# Reading mutations at a minibinder interface

Target, a DUF6310 domain-containing protein from Cystobacterineae (possibly a single domain of it): MNGKNFDALQLATRTLWEVKTDNFDTYSPFLRKQAVENQLPGLLYERELARACGFDFKVGVRSAAHKAALIARDDSLDVVVMDWC

Starting minibinder, 94 residues: GLSKKEIKKLVKEALKAIDDPKEFRKIMKELFKHTSKLIVEAFIRNGMSKKMAKSFVKNKKKRAIKNPKKMSKDEKISILEAILEAVKEDPSLN

Modelled complex:
């Protein structure tokens, strides 16, 4: 993707991925709020870029708690809990 | 370096300037000059890896100094809260 870094591309489904590698379960409540406030602006921007190019946009996270925290701020984000190697 | 009292004063000034991007940027430049390392340490104490903490603080600084008019009030308040947490837990500050 020219001019923008996305973590993965699924051509068959026209989907761009942004993956957050935070170990969110180790974060205090204070830090969970900090992490979401830090991440949300970039995720919303990347979603708009993906949509402008005709792609769906998904966010990969390591834990259900991280997904829940992001969706609590923007319930239209497509967030998926991923299995990590 | 600035004292805890002086850092808290700058935080109050930044909050008063929250709707003035030019003044907010000016105050945030001064705040990050004295608190960036302290914020990283506070994030680590709260459960974040060193690498991730450095990345988060770098992003907060970039947003506050280069693009403050794109920040919501919630985002600005979140940065000020991070600074206050950083100085609250640091026994080396007076």
């Amino acid at each position: 993707m020219n001019g923008k870094n996305f973590d993965a591309l699924q051509l068959a489904t026209r989907t761009l991925w942004e993956v957050k590698t935070d170990n969110f379960d180790t974060y205090s409540p204070f830090l969970r709020k900090q992490a979401v406030e830090n991440q949300l602006p970039g995720l919303l921007y990347e979603r708009e870029l993906a949509r402008a190019c005709g792609f769906d946009f998904k966010v990969g996270v390591r834990s259900a708690a991280h997904k829940a925290a992001l969706i609590a701020r923007d319930d239209s984000l497509d967030v998926v809990v991923m299995d990590w190697c | 370096g600035l004292s805890k009292k002086e850092i808290k004063k700058l935080v109050k000034e930044a909050l008063k300037a929250i709707d003035d991007p030019k003044e907010f940027r000016k105050i945030m430049k001064e705040l990050f000059k004295h608190t960036s390392k302290l914020i990283v340490e506070a994030f680590i104490r709260n459960g974040m890896s060193k690498k991730m903490a450095k990345s988060f603080v770098k992003n907060k600084k970039k947003r506050a100094i280069k693009n403050p008019k794109k920040m919501s009030k919630d985002e600005k308040i979140s940065i000020l809260e991070a600074i206050l947490e950083a100085v609250k837990e640091d026994p080396s500050l007076n």

The site is a helical surface running from target Phe30 and Leu31 through Gln34 to Asn38, bordered by target Asp22, Thr26, Tyr27 and Ser28. The binder meets it with helices 2, 3 and 4 and one loop. All structures and binding effects here are computed, not measured in a laboratory.

Each variant is made from and compared with the parent, the best design so far. Residues belong to the binder unless marked as the target's.

## Gly47→Phe + Glu81→Asp

Q: What follows from adding a ring to the loop and shortening an acid on helix 4?

A: Computed binding goes down sharply, and no reliable complex emerges. In the parent, the Gly47 backbone hydrogen-bonds to target Thr26, and Glu81 forms a salt bridge with target Lys33. Phenylalanine may strain the loop, or aspartate may fall short of the lysine.

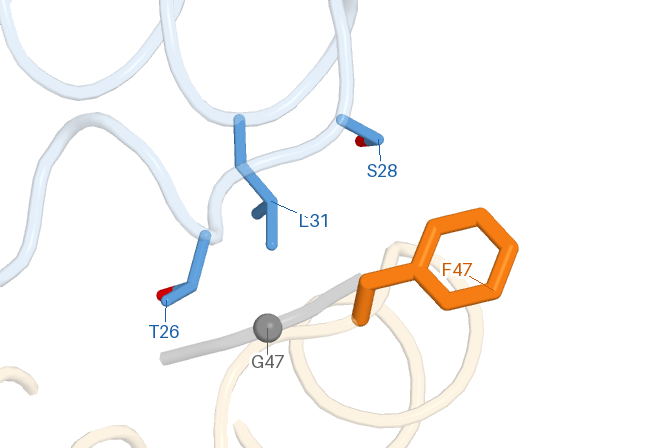
Gly47→Phe beside target Thr26, Ser28 and Leu31, with the old side chain gray, the new one orange and target residues blue. Dashes in these pictures mark polar contacts in a single prediction; only those that persist from model to model count as bonds in the text.

## Glu85→Arg

Q: Does reversing this charge on helix 4 matter?

A: Computed binding is essentially unchanged, so the parent stays. Both side chains rest against target Phe30, probably through the carbon stalk they have in common.

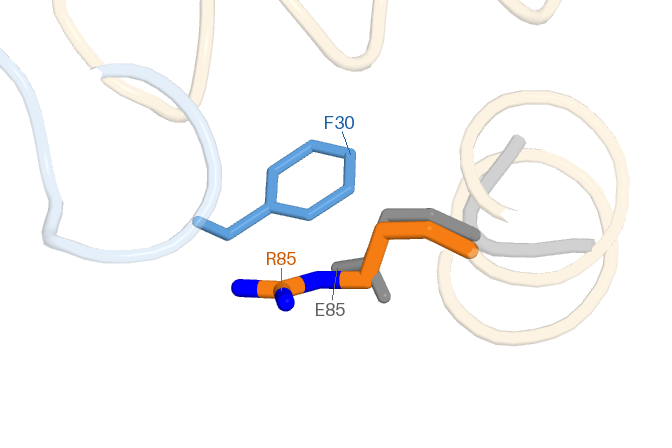
Glu85→Arg next to target Phe30.

## Phe43→Leu + Ser78→Phe

Q: What if helix 2 gives up a ring and helix 4 receives one?

A: The modelled interaction gets much weaker, leaving the binder's position uncertain. The parent's Phe43 nestles among target Phe30, Leu31 and Gln34, while Ser78 hydrogen-bonds to target Gln34 and touches target Glu37. Leucine may underfill the first spot, and phenylalanine may crowd the second.

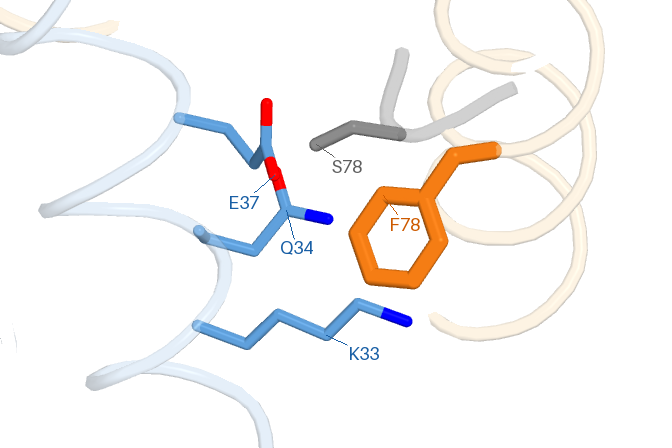
Ser78→Phe laid onto the parent's pose, near target Lys33, Gln34 and Glu37.

## Asn46→Val + Glu85→Leu

Q: How do two hydrophobic replacements fare?

A: This variant is predicted to bind far more weakly and cannot be placed reliably. Asn46, on helix 2, hydrogen-bonds to target Ser28, and valine has no polar side chain to offer there. Leucine also replaces a neighbour of target Phe30, so the cause remains open.

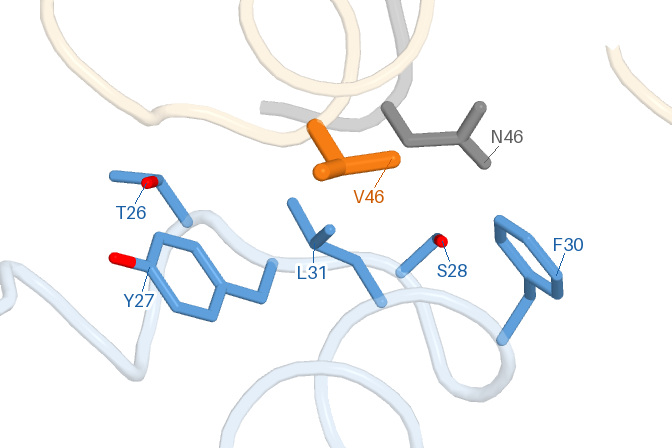
Asn46→Val overlaid on the parent's pose, with target Thr26, Tyr27, Ser28, Phe30 and Leu31.

## Asn46→Trp

Q: What does a large aromatic side chain do at position 46?

A: Computed binding goes down steeply. Trp46 keeps the backbone bond to target Ser28 and still touches target Phe30 and Leu31, but loses the other hydrogen bond and the packing with that serine. Phe43 parts from target Phe30 and Gln34, and the Glu81 salt bridge breaks, suggesting that the bulky ring displaces the binder.

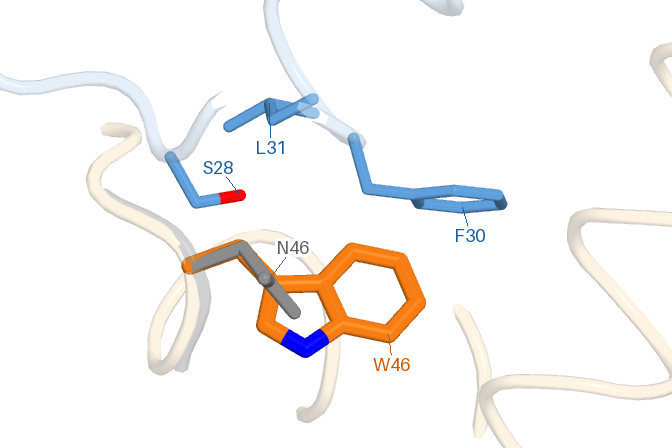
Asn46→Trp beside target Ser28, Phe30 and Leu31.

## Lys60→Ser + Ser78→Thr

Q: What comes of shortening a lysine on helix 3 and adding a methyl group at position 78?

A: The modelled interaction gets weaker. Lys60 and Ser78 each give up a hydrogen bond to target Gln34, though Thr78 retains the backbone bond and lies against it. Ser60 bonds to target Asn38, while Asn59 stops doing so. A new contact between Glu75 and target Pro41 apparently cannot compensate.

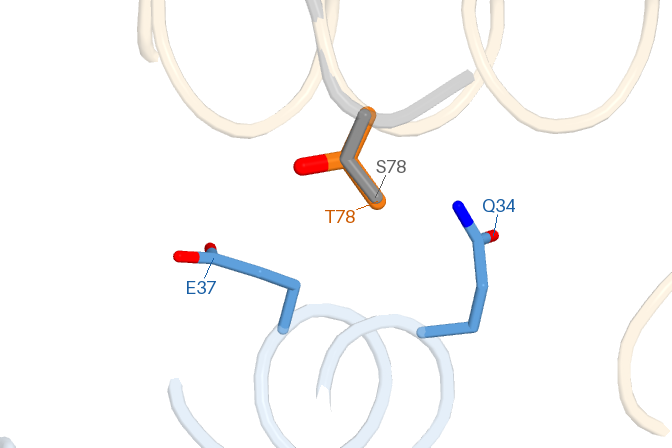
Ser78→Thr with target Gln34 and Glu37.

## Met48→Tyr + Lys60→Tyr

Q: How does the interface respond to a pair of tyrosines?

A: The variant is predicted to bind much more weakly, with no dependable bound arrangement. In the parent, loop residue Met48 lies against target Tyr27 and Leu31, and Lys60 reaches target Gln34. Rigid rings may fit poorly in place of either flexible chain.

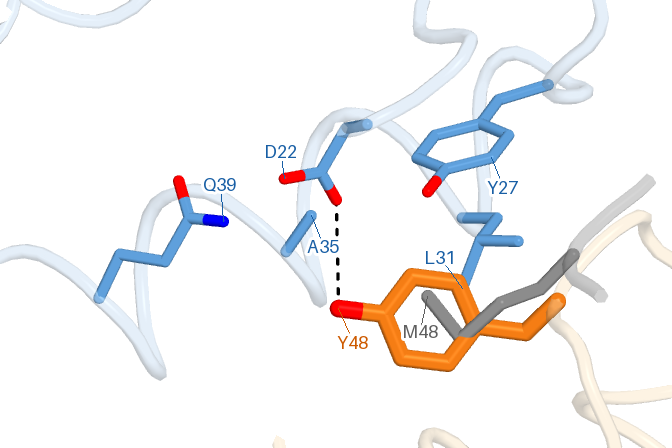
Met48→Tyr among target Asp22, Tyr27, Leu31, Ala35 and Gln39.

## Asn46→His + Glu85→Arg

Q: What happens when histidine at 46 accompanies the charge reversal at 85?

A: Computed binding goes up, and this variant becomes the parent. Like asparagine, His46 hydrogen-bonds to target Ser28 and touches target Phe30 and Leu31; Arg85 keeps the contact with target Phe30. These unchanged contacts do not explain the gain. Since Glu85→Arg alone is neutral, the compact polar ring may be responsible, by itself or together with arginine.

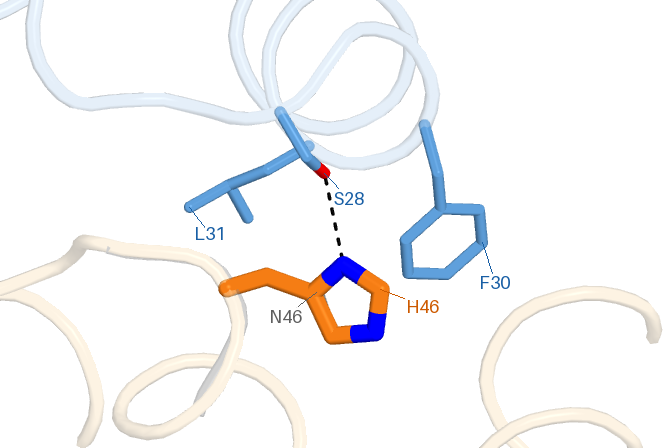
Asn46→His beside target Ser28, Phe30 and Leu31.

## His46→Ser + Lys60→Asn

Q: What is the effect of smaller polar residues at 46 and 60?

A: The modelled interaction gets far weaker, and the binding geometry becomes uncertain. Serine may cover too little of target Phe30 and Leu31, while asparagine may not reach target Gln34 as lysine does.

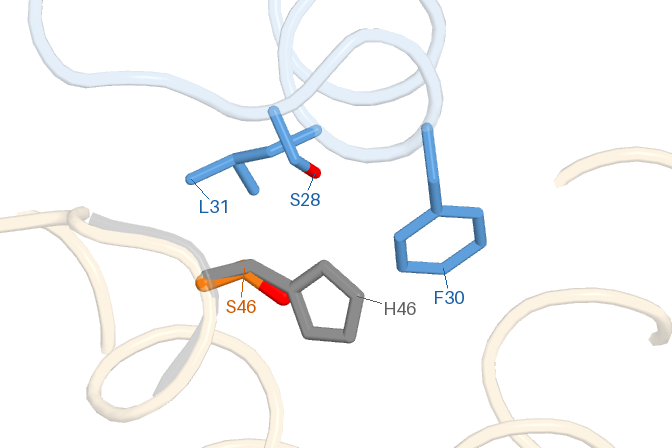
His46→Ser laid onto the parent's pose, near target Ser28, Phe30 and Leu31.

## Phe43→Gln

Q: How does an amide compare with the ring at position 43?

A: Computed binding goes down heavily, and no trustworthy complex results. Polar glutamine is probably a poor substitute for the broad nonpolar face that Phe43 presents to target Phe30 and Leu31.

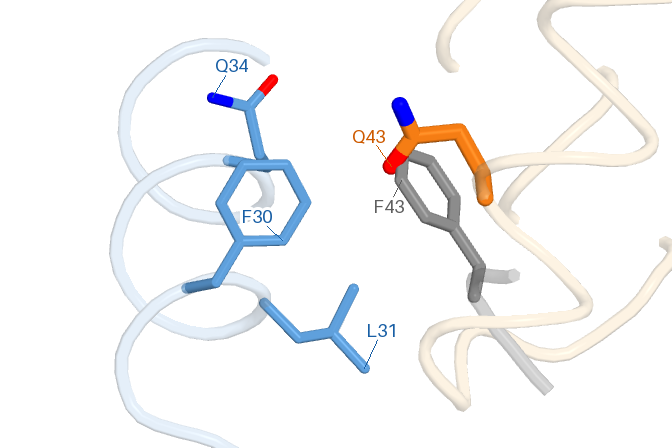
Phe43→Gln with target Phe30, Leu31 and Gln34.

## Phe56→Met

Q: What if a ring on helix 3 becomes a flexible hydrophobic chain?

A: The variant is predicted to bind more tightly and takes over as parent, retaining His46 and Arg85. Phe56 touches target Ala35, Asn38 and Gln39; Met56 trades the last for target Gln34. Lys60 adds a hydrogen bond to the backbone of target Gln34 and leans on target Asn38, while Arg63 reaches target Pro41. Methionine may let helix 3 settle more snugly.

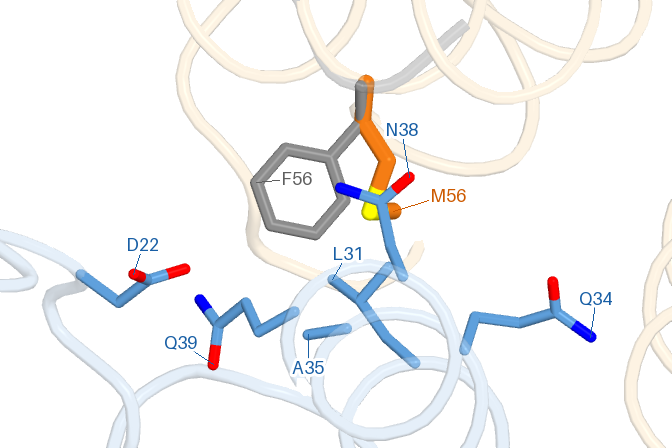
Phe56→Met among target Asp22, Leu31, Gln34, Ala35, Asn38 and Gln39.

## Ala82→Tyr

Q: What does a much larger side chain do at this helix 4 position?

A: The modelled interaction gets much weaker. Alanine only grazes target Phe30 and Gln34, whereas tyrosine presses against both. However, Phe43 loses target Phe30, the Glu81 salt bridge disappears, and Ser78 exchanges packing for a hydrogen bond at target Glu37. The ring seems to win its contacts at its neighbours' expense.

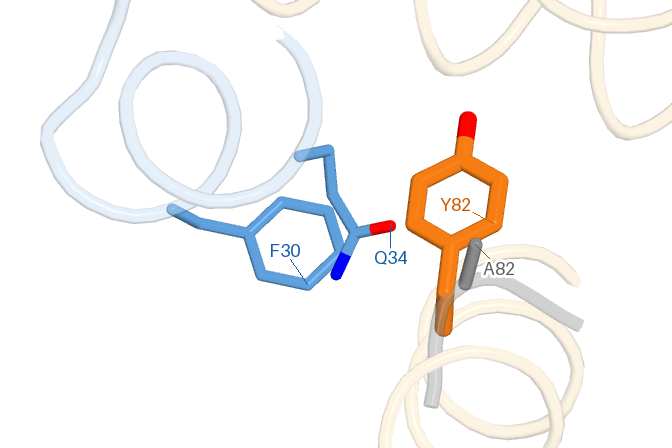
Ala82→Tyr next to target Phe30 and Gln34.

## Phe43→Leu

Q: How does leucine at 43 fare as a single mutation?

A: Computed binding goes down sharply. Leu43 still meets target Leu31 and Gln34 but misses target Phe30. The backbone bonds from His46 to target Ser28 and from Gly47 to target Thr26 also vanish, although Asp74 gains a salt bridge with target Arg73. Hydrophobicity alone appears insufficient: the ring may also keep the nearby backbone aligned.

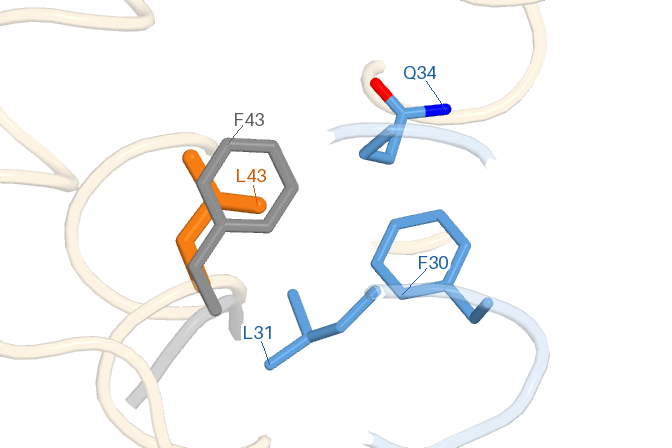
Phe43→Leu with target Phe30, Leu31 and Gln34.

## Asn59→Asp + Lys60→Ser

Q: What results from making helix 3 less positive?

A: This variant is predicted to bind far more weakly, and its placement is unresolved. In the parent, Asn59 hydrogen-bonds to target Asn38, and Lys60 engages target Gln34 and Asn38. Aspartate's side chain cannot donate a hydrogen bond and serine lacks lysine's reach, so either could disrupt this network.

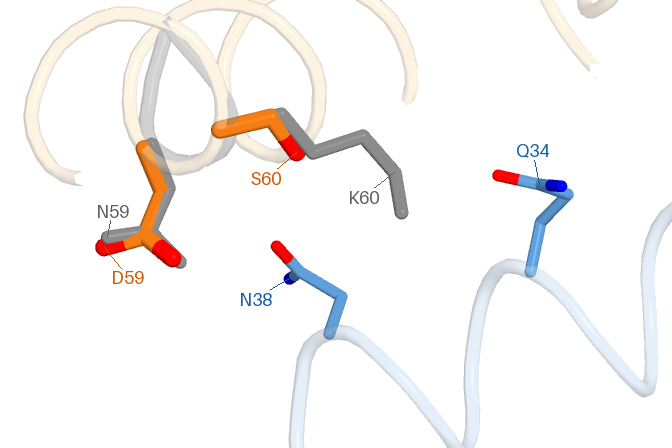
Asn59→Asp + Lys60→Ser overlaid on the parent's pose, with target Gln34 and Asn38.

## Met48→Lys + Arg85→Gln

Q: What if a positive charge enters the loop while another leaves helix 4?

A: The modelled interaction gets far weaker. Lys48 keeps methionine's partners, adding a salt bridge to target Asp22 and a hydrogen bond to target Tyr27. Gln85 stays on target Phe30, joined by Ala82. Yet Gly47 loses its bond to target Thr26, Met52 leaves target Asp22, and Lys60 lifts off target Asn38. The new polar links may pull the loop out of place, but neither mutation is tested alone.

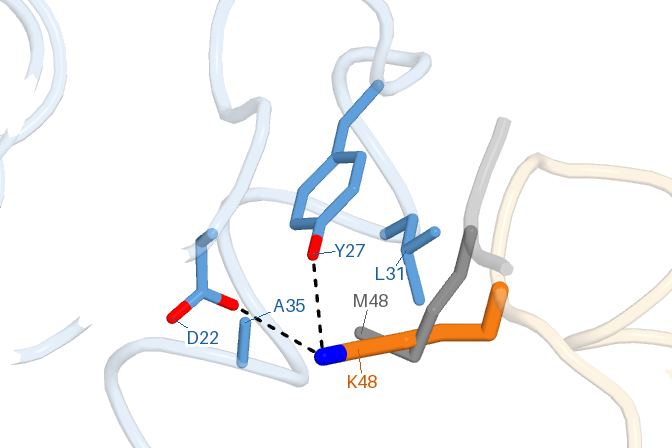
Met48→Lys among target Asp22, Tyr27, Leu31 and Ala35.

## Glu75→Asp + Ala82→Val

Q: How do two modest size changes on helix 4 play out?

A: Computed binding goes down. Glu75 skims target Glu37 and Pro41, while Asp75 has no lasting contact. Val82 sits more firmly than alanine on target Phe30 and Gln34, and Asn59 and Ser78 gain contacts. Meanwhile Phe43 loses target Gln34, and Lys60 loses the contacts that arrived with Met56. Extra bulk at 82 may again disturb the fit, though Asp75 could contribute.

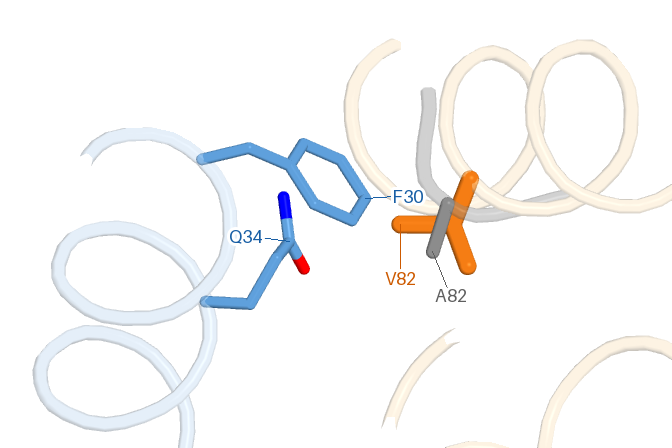
Ala82→Val next to target Phe30 and Gln34.

## His46→Arg + Glu81→Pro

Q: What do arginine on helix 2 and proline on helix 4 produce?

A: The variant is predicted to bind much more weakly, with no convincing docked structure. Arginine may be too long for histidine's place beside target Ser28. Proline removes the acid that pairs with target Lys33 and may also bend the helix.

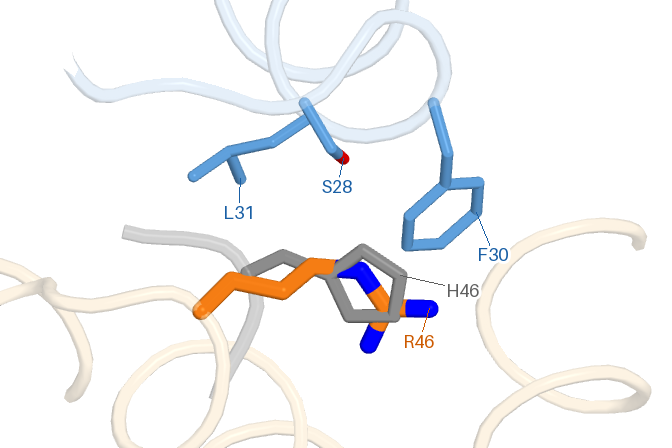
His46→Arg laid onto the parent's pose, near target Ser28, Phe30 and Leu31.

## The final design and the target's preferences

The best design carries Asn46→His + Phe56→Met + Glu85→Arg. It is predicted to bind far more tightly than the starting design, and its interface is modelled with confidence.

Final sequence: GLSKKEIKKLVKEALKAIDDPKEFRKIMKELFKHTSKLIVEAFIRHGMSKKMAKSMVKNKKKRAIKNPKKMSKDEKISILEAILRAVKEDPSLN

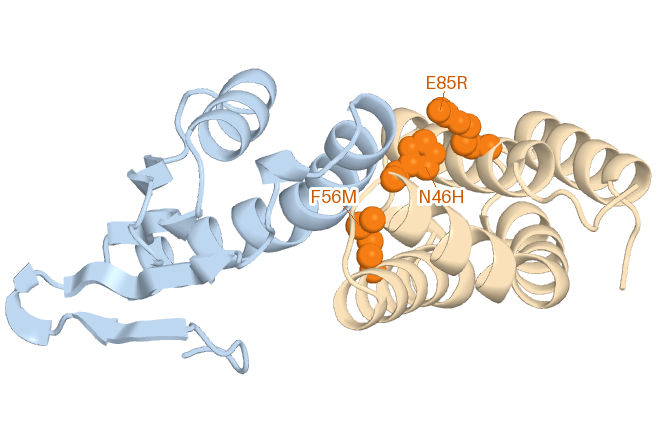
The whole final complex, with the target pale blue, the binder pale orange and side chains that differ from the start as orange spheres.

Around target Ser28, Phe30 and Leu31, the predictions favor phenylalanine at 43 and a compact hydrogen-bonding residue at 46, with histidine in the best combination. Along target Gln34, Ala35 and Asn38, they favor flexible methionine over phenylalanine at 56. Position 85 accepts either glutamate or arginine.

They also favor keeping Gly47 and Met48 in the loop, Asn59, Lys60 and Ser78 as hydrogen-bond partners for target Asn38 and Gln34, and Glu81 opposite target Lys33, although this evidence comes only from paired mutations.

The predictions argue against leucine or glutamine at 43, tryptophan at 46 and added bulk at 82. On this surface, they favor changes that preserve the existing network over those that disrupt it to make new contacts.